Scientist: The target is a Tctex-type dynein light chain from Anaeramoeba flamelloides, possibly just one domain, and the binder is an antibody Fv.

Target sequence: MSEERFPFMDKVEEIKEIIKECSNEILQKKKYQHAMVNRWTTVIIDKILAELNQKKYKFKYVVTSMIIQKGNTGMHSSTSCYWDNSLDGNCSYRWENENMYCITSVYGLAY

Starting design: VH: EVKLEESGGGLVQPGGSMKLSCAASGFDISKYITDWVRQSPEKGLEWVAEIYTPGGEIAIHYAESVKGRFTVSRDDSKSSVYLQMNSLRAEDTGIYYCSGIASYYWGQGTLVTVSA VL: QVVLTQSPGIMSASPGEKVTITCSASSSLNFVYWFQQKPGTSPKLWIYSTSKLASGVPARFRGSGSGTSYSLTISRMEAEDAATYYCQQILTDRPTFGGGTKLEIK

The predicted pose of the binder on its target:
């Protein structure tokens, strides 16, 4: 069992790759389907959390995932965090195909 | 640590009813998909149903073989998922597992025997 | 419903022998999972995302495939690899399993 803490930022590239792969597995070759997007985001989040849990890192995680149909609509989102800047962190990945975006963020809080 | 534990199986006559429980710890069952999967020598592993809560509304899906006879429910305060099985048939005999978090975690299973 | 057909249903292999188990899908998938199950135990996730080994899985295991054709390969059979192996898809809202391949040691 690992007892040593480390900054979340040490794992950002690994976690981005996990996000990218999970998103691609669920969404590639798909078009936006309102009846299915709830299941798709849930499975993506479940897969990301399962893979992170198997790493046995010492973080509490928050994962968000949002699917947006491509169109002529603007969107803006901002995040602020009040946490331990030396250990805590986050990363995001914007997956897309011709029909939609999937924006997923992982936040890790050391404990 | 993620843990799932099934209970409630036993012997039941055809046409009878039985309720299975899946107790979860180490994660918030309202935030993940939980599945019921059964296993028999004849059919191997067979998905039965799933439950999750996208955006705060419960979503439940059933296999055609059990639709109308089985009902899934969840009690978040007890961290448990339930499978109410009615109008049981011999072909419903098997070991019933709950699995969670995209099939990464499984309980030990509980045996359901439907026999005269 | 996506039907997964595993082949062979049962096979035997000697220690050190290369083993290949296949999973054929009735429609194109993006990935499959593989589970190992020994008698008296629940299925255990063995390979996820087609080719990634679950924690604790020996490096002699390999997963591959795409579309409608997927495989699990053991480069050199060991006695502890004797088990039943199942493939699974979770891409649809009606997940399905293959029929299983029982792998025995000679």
């Amino acid at each position: 069992m690992s007892e040593e803490r480390f900054p979340f930022m040490d794992k950002v590239e690994e976690i981005k790759e996990i996000i990218k792969e999970c998103s691609n597995e669920i969404l590639q070759k798909k078009k936006y389907q309102h009846a299915m997007v709830n299941r798709w985001t849930t499975v993506i989040i479940d897969k990301i959390l399962a893979e992170l849990n198997q790493k046995k890192y010492k973080f509490k995680y928050v994962v968000t995932s949002m699917i947006i149909q491509k169109g002529n609509t603007g969107m803006h989102s901002s995040t602020s965090c009040y946490w331990d800047n030396s250990l805590d962190g986050n990363c995001s990945y914007r997956w897309e195909n011709e029909n939609m975006y999937c924006i997923t963020s992982v936040y890790g809080l050391a404990y | 640590e993620v843990k799932l534990e099934e209970s409630g199986g036993g012997l039941v006559q055809p046409g009878g009813s039985m309720k299975l429980s899946c107790a979860a710890s180490g994660f918030d069952i309202s935030k993940y998909i939980t599945d019921w999967v059964r296993q028999s020598p004849e059919k191997g592993l067979e998905w039965v149903a799933e439950i999750y809560t996208p955006g705060g509304e419960i979503a439940i899906h059933y296999a055609e073989s059990v639709k109308g006879r089985f009902t899934v429910s969840r009690d978040d305060s007890k961290s448990s998922v339930y499978l109410q099985m009615n109008s049981l048939r011999a072909e419903d005999t098997g070991i019933y597992y709950c699995s969670g978090i995209a099939s990464y975690y499984w309980g030990q299973g509980t045996l359901v025997t439907v026999s005269a | 419903q996506v039907v997964l057909t595993q082949s062979p249903g049962i096979m035997s292999a000697s220690p050190g022998e290369k083993v290949t188990i296949t999973c054929s899908a009735s429609s194109s998938l993006n990935f499959v999972y593989w589970f190992q199950q020994k008698p008296g135990t629940s299925p255990k996730l063995w390979i996820y995302s087609t080719s990634k080994l679950a924690s604790g899985v020996p490096a002699r295991f390999r997963g591959s495939g795409s579309g409608t054709s997927y495989s699990l390969t053991i480069s050199r059979m060991e006695a502890e690899d004797a088990a039943t192996y199942y493939c699974q898809q979770i891409l649809t809202d009606r997940p399905t399993f293959g029929g299983g391949t029982k792998l025995e040691i000679k």

Where does the antibody sit?

Colleague: On helical surfaces spanning E21 to I26 and M36 to Q54, plus the loop from Q28 to K30. Numbering is sequential along each chain, and residues marked heavy or light are the antibody's; all others are the target's. The structures are modeled, so every binding effect is a prediction, not a measurement.

Scientist: Heavy I101 in CDR-H3 rests against target A50. What does I to L at position 101 do?

Colleague: It gives a predicted gain and becomes the best design so far. Leucine contacts D46 instead, and heavy Y104 picks up K47. Branching farther from the backbone may fit this helix better.

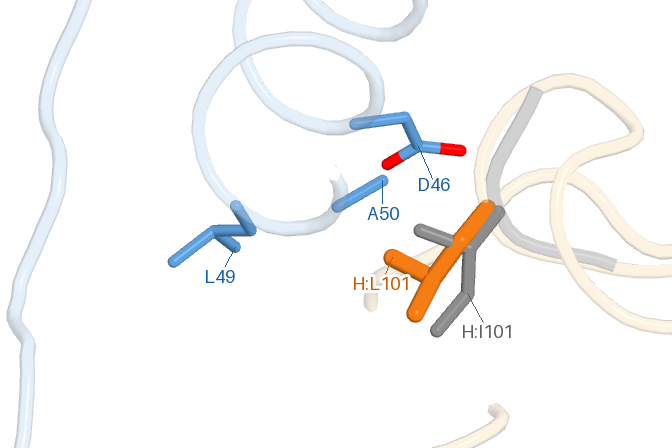
Heavy I to L at position 101 near D46, L49 and A50, with the old side chain gray, the new orange and target residues blue. The close-ups each come from a single predicted structure, whose polar contacts are dashed; the text counts only contacts that most of the models share.

Scientist: Building on that, what about light F to I at position 31 and L to S at position 91? Both original residues touch I26, and light F31 also meets E25.

Colleague: The predicted loss is large. Serine's backbone hydrogen-bonds to K30, but neither new residue reaches I26, probably leaving that hydrophobic side chain poorly covered.

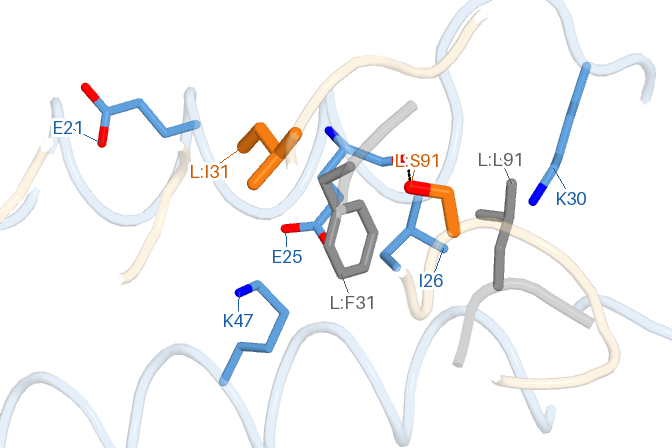
Light replacements at positions 31 and 91 near E25, I26 and K30.

Scientist: Heavy Y104 lies against K47, A50 and E51. Light N30 hydrogen-bonds to the E25 and Q28 backbones, and light Y33 to K47. Suppose we combine heavy Y to S at position 104, light N to I at position 30 and light Y to V at position 33?

Colleague: That is predicted to weaken binding greatly. Serine only grazes the helix, isoleucine loses the hydrogen bonds, and valine has no stable contact. Any of these could contribute.

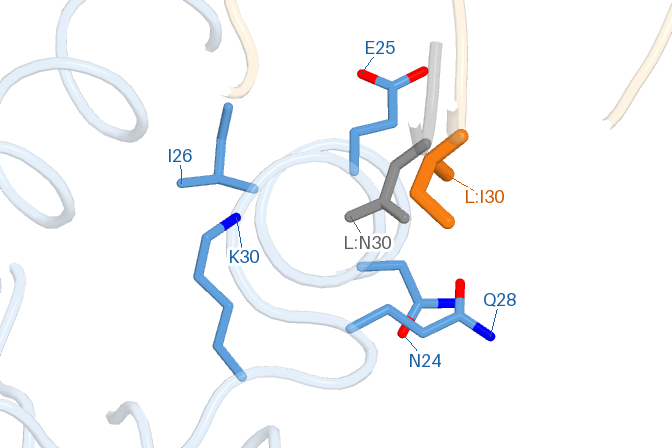
Light N to I at position 30 near E25 and Q28.

Scientist: And light Y to E at position 33 with T to W at position 92? The tyrosine bonds to K47, the threonine's backbone to R39.

Colleague: A predicted loss. Glutamate forms a salt bridge with K47, while tryptophan leans on K30 and loses the R39 bond. The new charge pair may not repay losing that bond and the tyrosine ring.

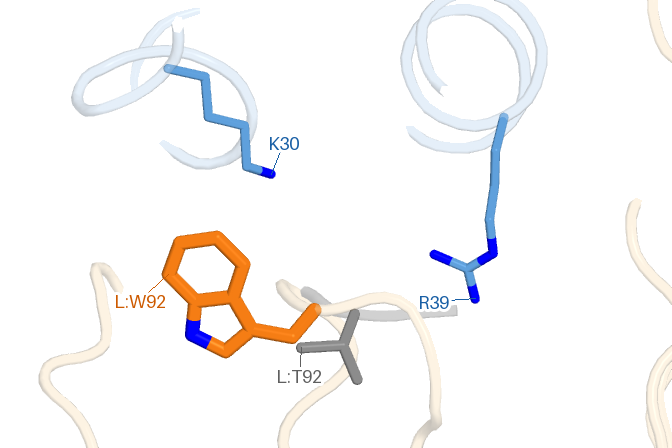
Light T to W at position 92 near K30 and R39.

Scientist: Next come heavy Y to W at position 32, heavy Y to N at position 104 and light P to A at position 95. These originally touch D46 and L49, the K47 to E51 stretch, and, faintly, R39, respectively.

Colleague: This variant is predicted to weaken binding. Tryptophan keeps the same partners, but asparagine and alanine make no lasting contact. Losing the broad footprint of heavy Y104 is a plausible cause.

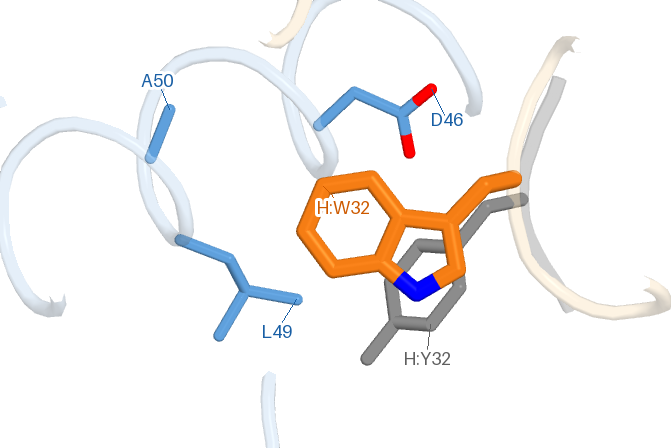
Heavy Y to W at position 32 near D46 and L49.

Scientist: Heavy Y105 hydrogen-bonds to N53, and light Y33 to K47. How about heavy Y to R at position 105 with light Y to W at position 33?

Colleague: The pair brings a predicted loss. Tryptophan engages E25 and K47, but arginine finds no steady partner, and heavy Y104 loses K47 and E51. The bulkier ring may disturb the packing there.

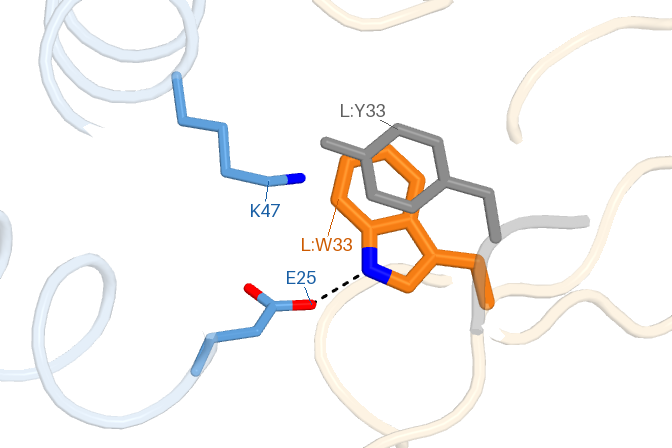
Light Y to W at position 33 near E25 and K47.

Scientist: Light F31 and L91 share I26, while light D93 touches M36. What follows from F to I at position 31, L to R at position 91 and D to E at position 93?

Colleague: A large predicted loss. Glutamate keeps M36, and arginine bonds to the Q28 backbone and, through its own backbone, to K30. Both I26 contacts disappear again, which those bonds apparently cannot offset.

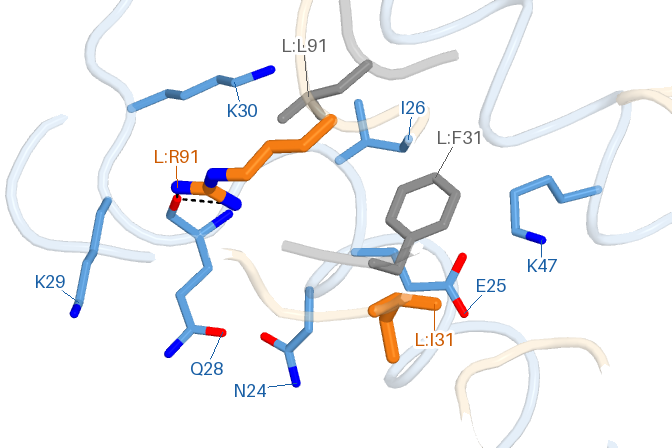
Light replacements at positions 31 and 91 near I26, Q28 and K30.

Scientist: Heavy Y32 meets D46 and L49, and heavy P54 in CDR-H2 meets N38. What about Y to F at position 32 with P to L at position 54?

Colleague: Together they are predicted to weaken binding. Both keep their partners, so the contacts explain little. Proline's rigidity might help shape the loop.

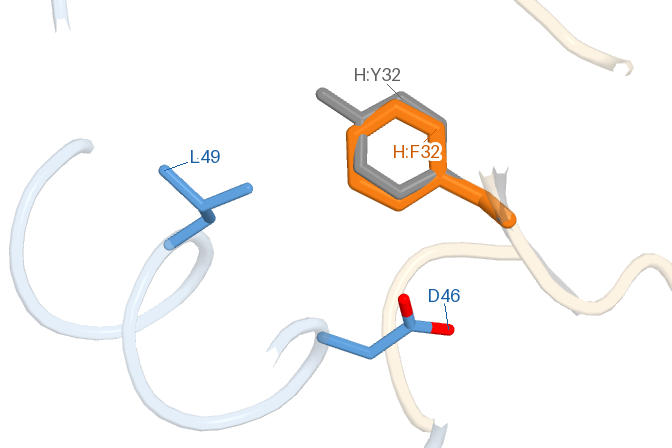
Heavy Y to F at position 32 near D46 and L49.

Scientist: Consider heavy Y to R at position 104, light F to Q at position 31 and light Y to M at position 48. Heavy Y104 covers K47, A50 and E51, light F31 covers E25 and I26, and light framework Y48 touches E51.

Colleague: The result is a predicted loss. Arginine gains a salt bridge to E51 and a hydrogen bond to Q54, but glutamine misses I26 and methionine only brushes E51. Removing three rings probably costs more than the polar contacts return.

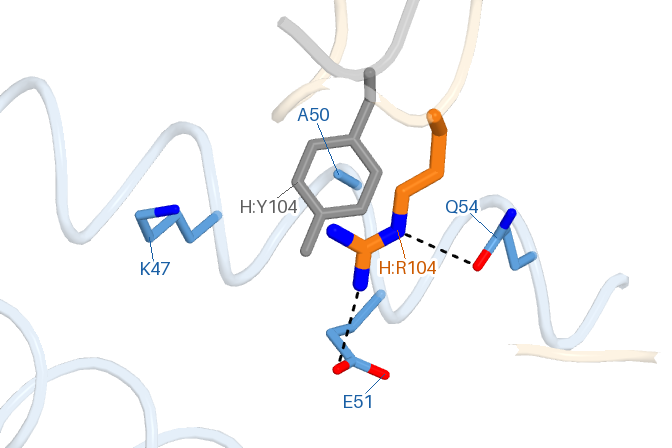
Heavy Y to R at position 104 near K47, A50, E51 and Q54.

Scientist: Light N30 in CDR-L1 bonds to the E25 and Q28 backbones. What does N to R at position 30 do alone?

Colleague: It is predicted to weaken binding sharply. Arginine still touches both residues and bonds to Q28, but the backbone bonds vanish. A short polar side chain seems better placed to reach them, and positive charge may be unwelcome near K29 and K30.

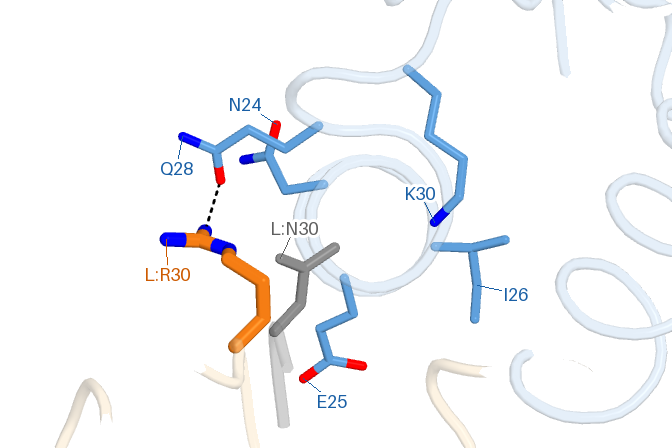
Light N to R at position 30 near E25, Q28 and K30.

Scientist: Now take heavy Y to L at position 32, which contacts D46 and L49, with light L to Y at position 91, which contacts I26.

Colleague: A predicted gain makes this the best design so far. Leucine keeps both partners. Tyrosine gives up I26 but bonds to the Q28 backbone, lies against K30 and bonds to it through its own backbone. Arginine made similar bonds, so ring packing and the retained light F31 may matter, though the heavy replacement could also contribute.

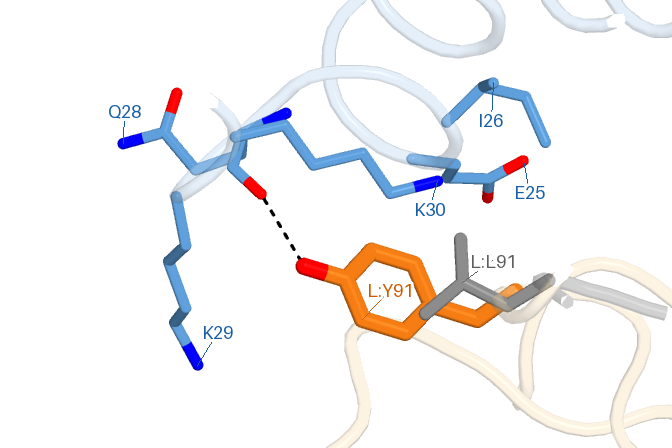
Light L to Y at position 91 near I26, Q28 and K30.

Scientist: With both carried forward, light N30 bonds to the N24, E25 and Q28 backbones, and heavy Y52 rests on R39 and T42. What about light N to T at position 30 and heavy Y to F at position 52?

Colleague: Predicted binding is about the same, so neither is kept. Phenylalanine retains both contacts, and threonine retains the E25 backbone bond, which may be enough.

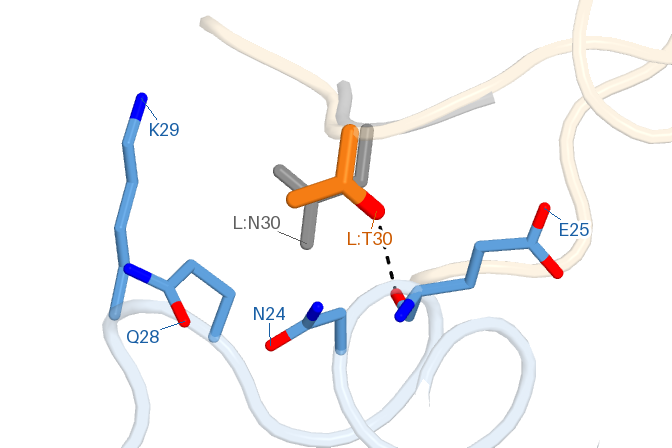
Light N to T at position 30 near N24, E25 and Q28.

Scientist: Light F31 sits on E25 and I26, and light S49 hydrogen-bonds to E25. How do F to W at position 31 and S to N at position 49 fare?

Colleague: They give a predicted loss. Tryptophan trades I26 for E21, and asparagine bonds to K47 and E51 instead of E25. Even a larger ring, it seems, need not cover the same hydrophobic spot.

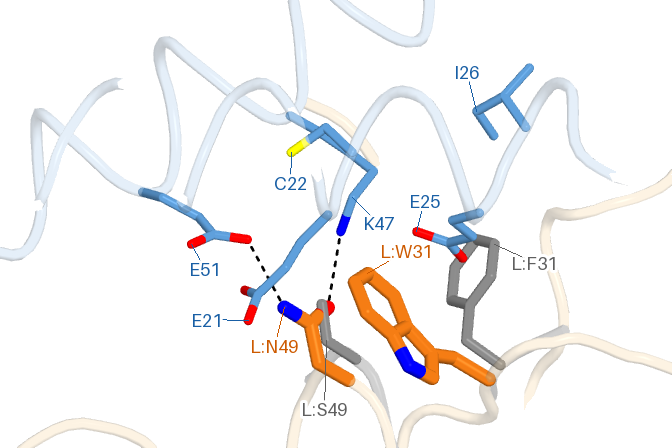
Light replacements at positions 31 and 49 near E21, E25, I26, K47 and E51.

Scientist: In CDR-L3, light Y91 holds Q28 and K30, light D93 touches M36 and R39, and light P95 skims R39. Suppose we make Y to M at position 91, D to E at position 93 and P to K at position 95?

Colleague: That is predicted to weaken binding. Methionine loses the hydrogen bonds, glutamate loses M36, and lysine puts positive charge beside R39. Lost contacts and repulsion could both play a part.

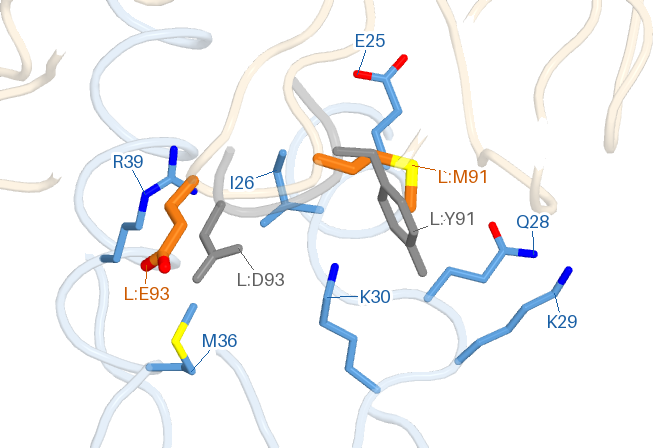
Light replacements at positions 91 and 93 near Q28, K30, M36 and R39.

Scientist: Heavy L101 touches D46. What about L to Y at position 101?

Colleague: Predicted binding hardly changes, and leucine stays. Tyrosine contacts L49 and A50 instead, apparently an even trade, so touching D46 from here does not look essential.

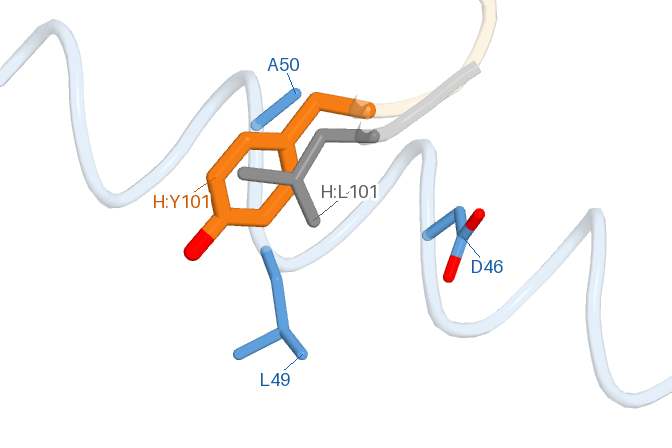
Heavy L to Y at position 101 near D46, L49 and A50.

Scientist: And heavy Y to F at position 52 by itself, where the ring meets R39 and T42?

Colleague: No appreciable change is predicted, so tyrosine stays. Both contacts survive, suggesting that the hydroxyl adds little.

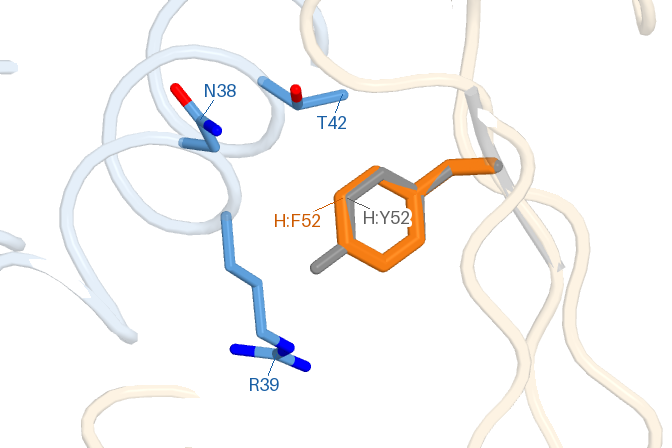
Heavy Y to F at position 52 near R39 and T42.

Scientist: Heavy L32 touches D46 and L49, light N30 bonds to the N24, E25 and Q28 backbones, and light Y33 bonds to K47. What about heavy L to I at position 32, light N to T at position 30 and light Y to F at position 33?

Colleague: This is predicted to strengthen binding, and all three are kept. Isoleucine retains only D46, and threonine keeps the E25 backbone bond. Phenylalanine lies against K47, while heavy Y104 now touches and hydrogen-bonds to that lysine. Removing the hydroxyl may let K47 change partners, but no replacement can be credited alone.

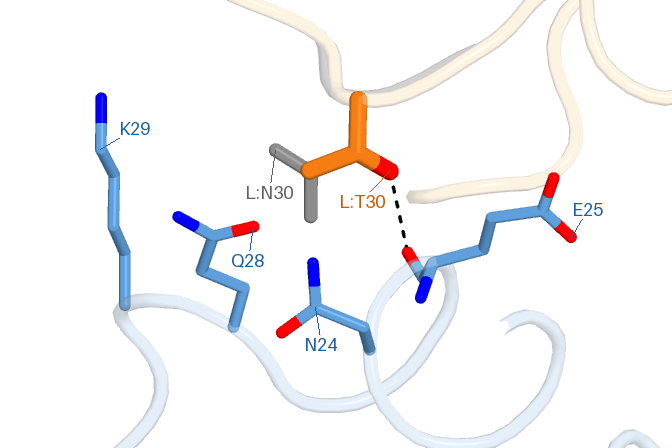
Light N to T at position 30 near N24, E25 and Q28.

Scientist: Which design is best overall?

Colleague: That one, with a confidently modeled interface and a large predicted gain over the start. It carries heavy I32 and L101, and light T30, F33 and Y91.

Final design: VH: EVKLEESGGGLVQPGGSMKLSCAASGFDISKIITDWVRQSPEKGLEWVAEIYTPGGEIAIHYAESVKGRFTVSRDDSKSSVYLQMNSLRAEDTGIYYCSGLASYYWGQGTLVTVSA VL: QVVLTQSPGIMSASPGEKVTITCSASSSLTFVFWFQQKPGTSPKLWIYSTSKLASGVPARFRGSGSGTSYSLTISRMEAEDAATYYCQQIYTDRPTFGGGTKLEIK

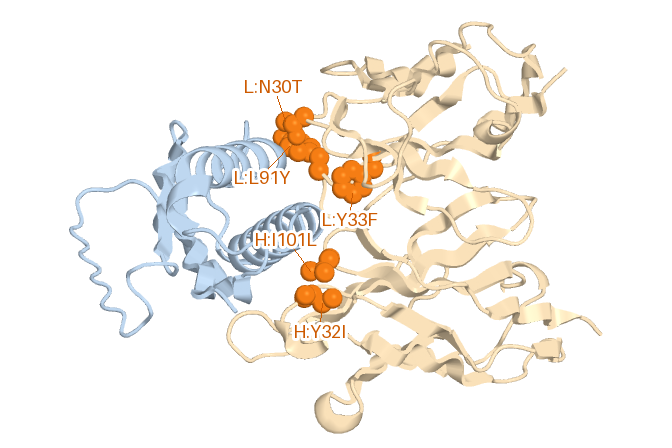
The final complex, with the target pale blue, the binder pale orange and side chains that differ from the start as orange spheres.

Scientist: So what does this target want from a binder?

Colleague: The predictions favor rings laid against its long charged side chains: light F31 over E25, I26 and K47, light F33 and heavy Y104 around K47, light Y91 on K30, and tyrosine or phenylalanine at heavy 52 on R39. They favor a short hydrogen-bonding residue at light 30, and leucine or tyrosine at heavy 101. Aliphatic residues at heavy 32 appear in improved variants, though never tested alone. Heavy Y105 keeps its bond to N53, and the untested salt bridges from heavy E50 to R39 and light K52 to E21 persist.

They argue against arginine at light 30 and, less certainly because those replacements came in groups, against uncovering I26, putting positive charge beside R39, or trading well-seated rings for small or charged side chains, even when a new salt bridge forms.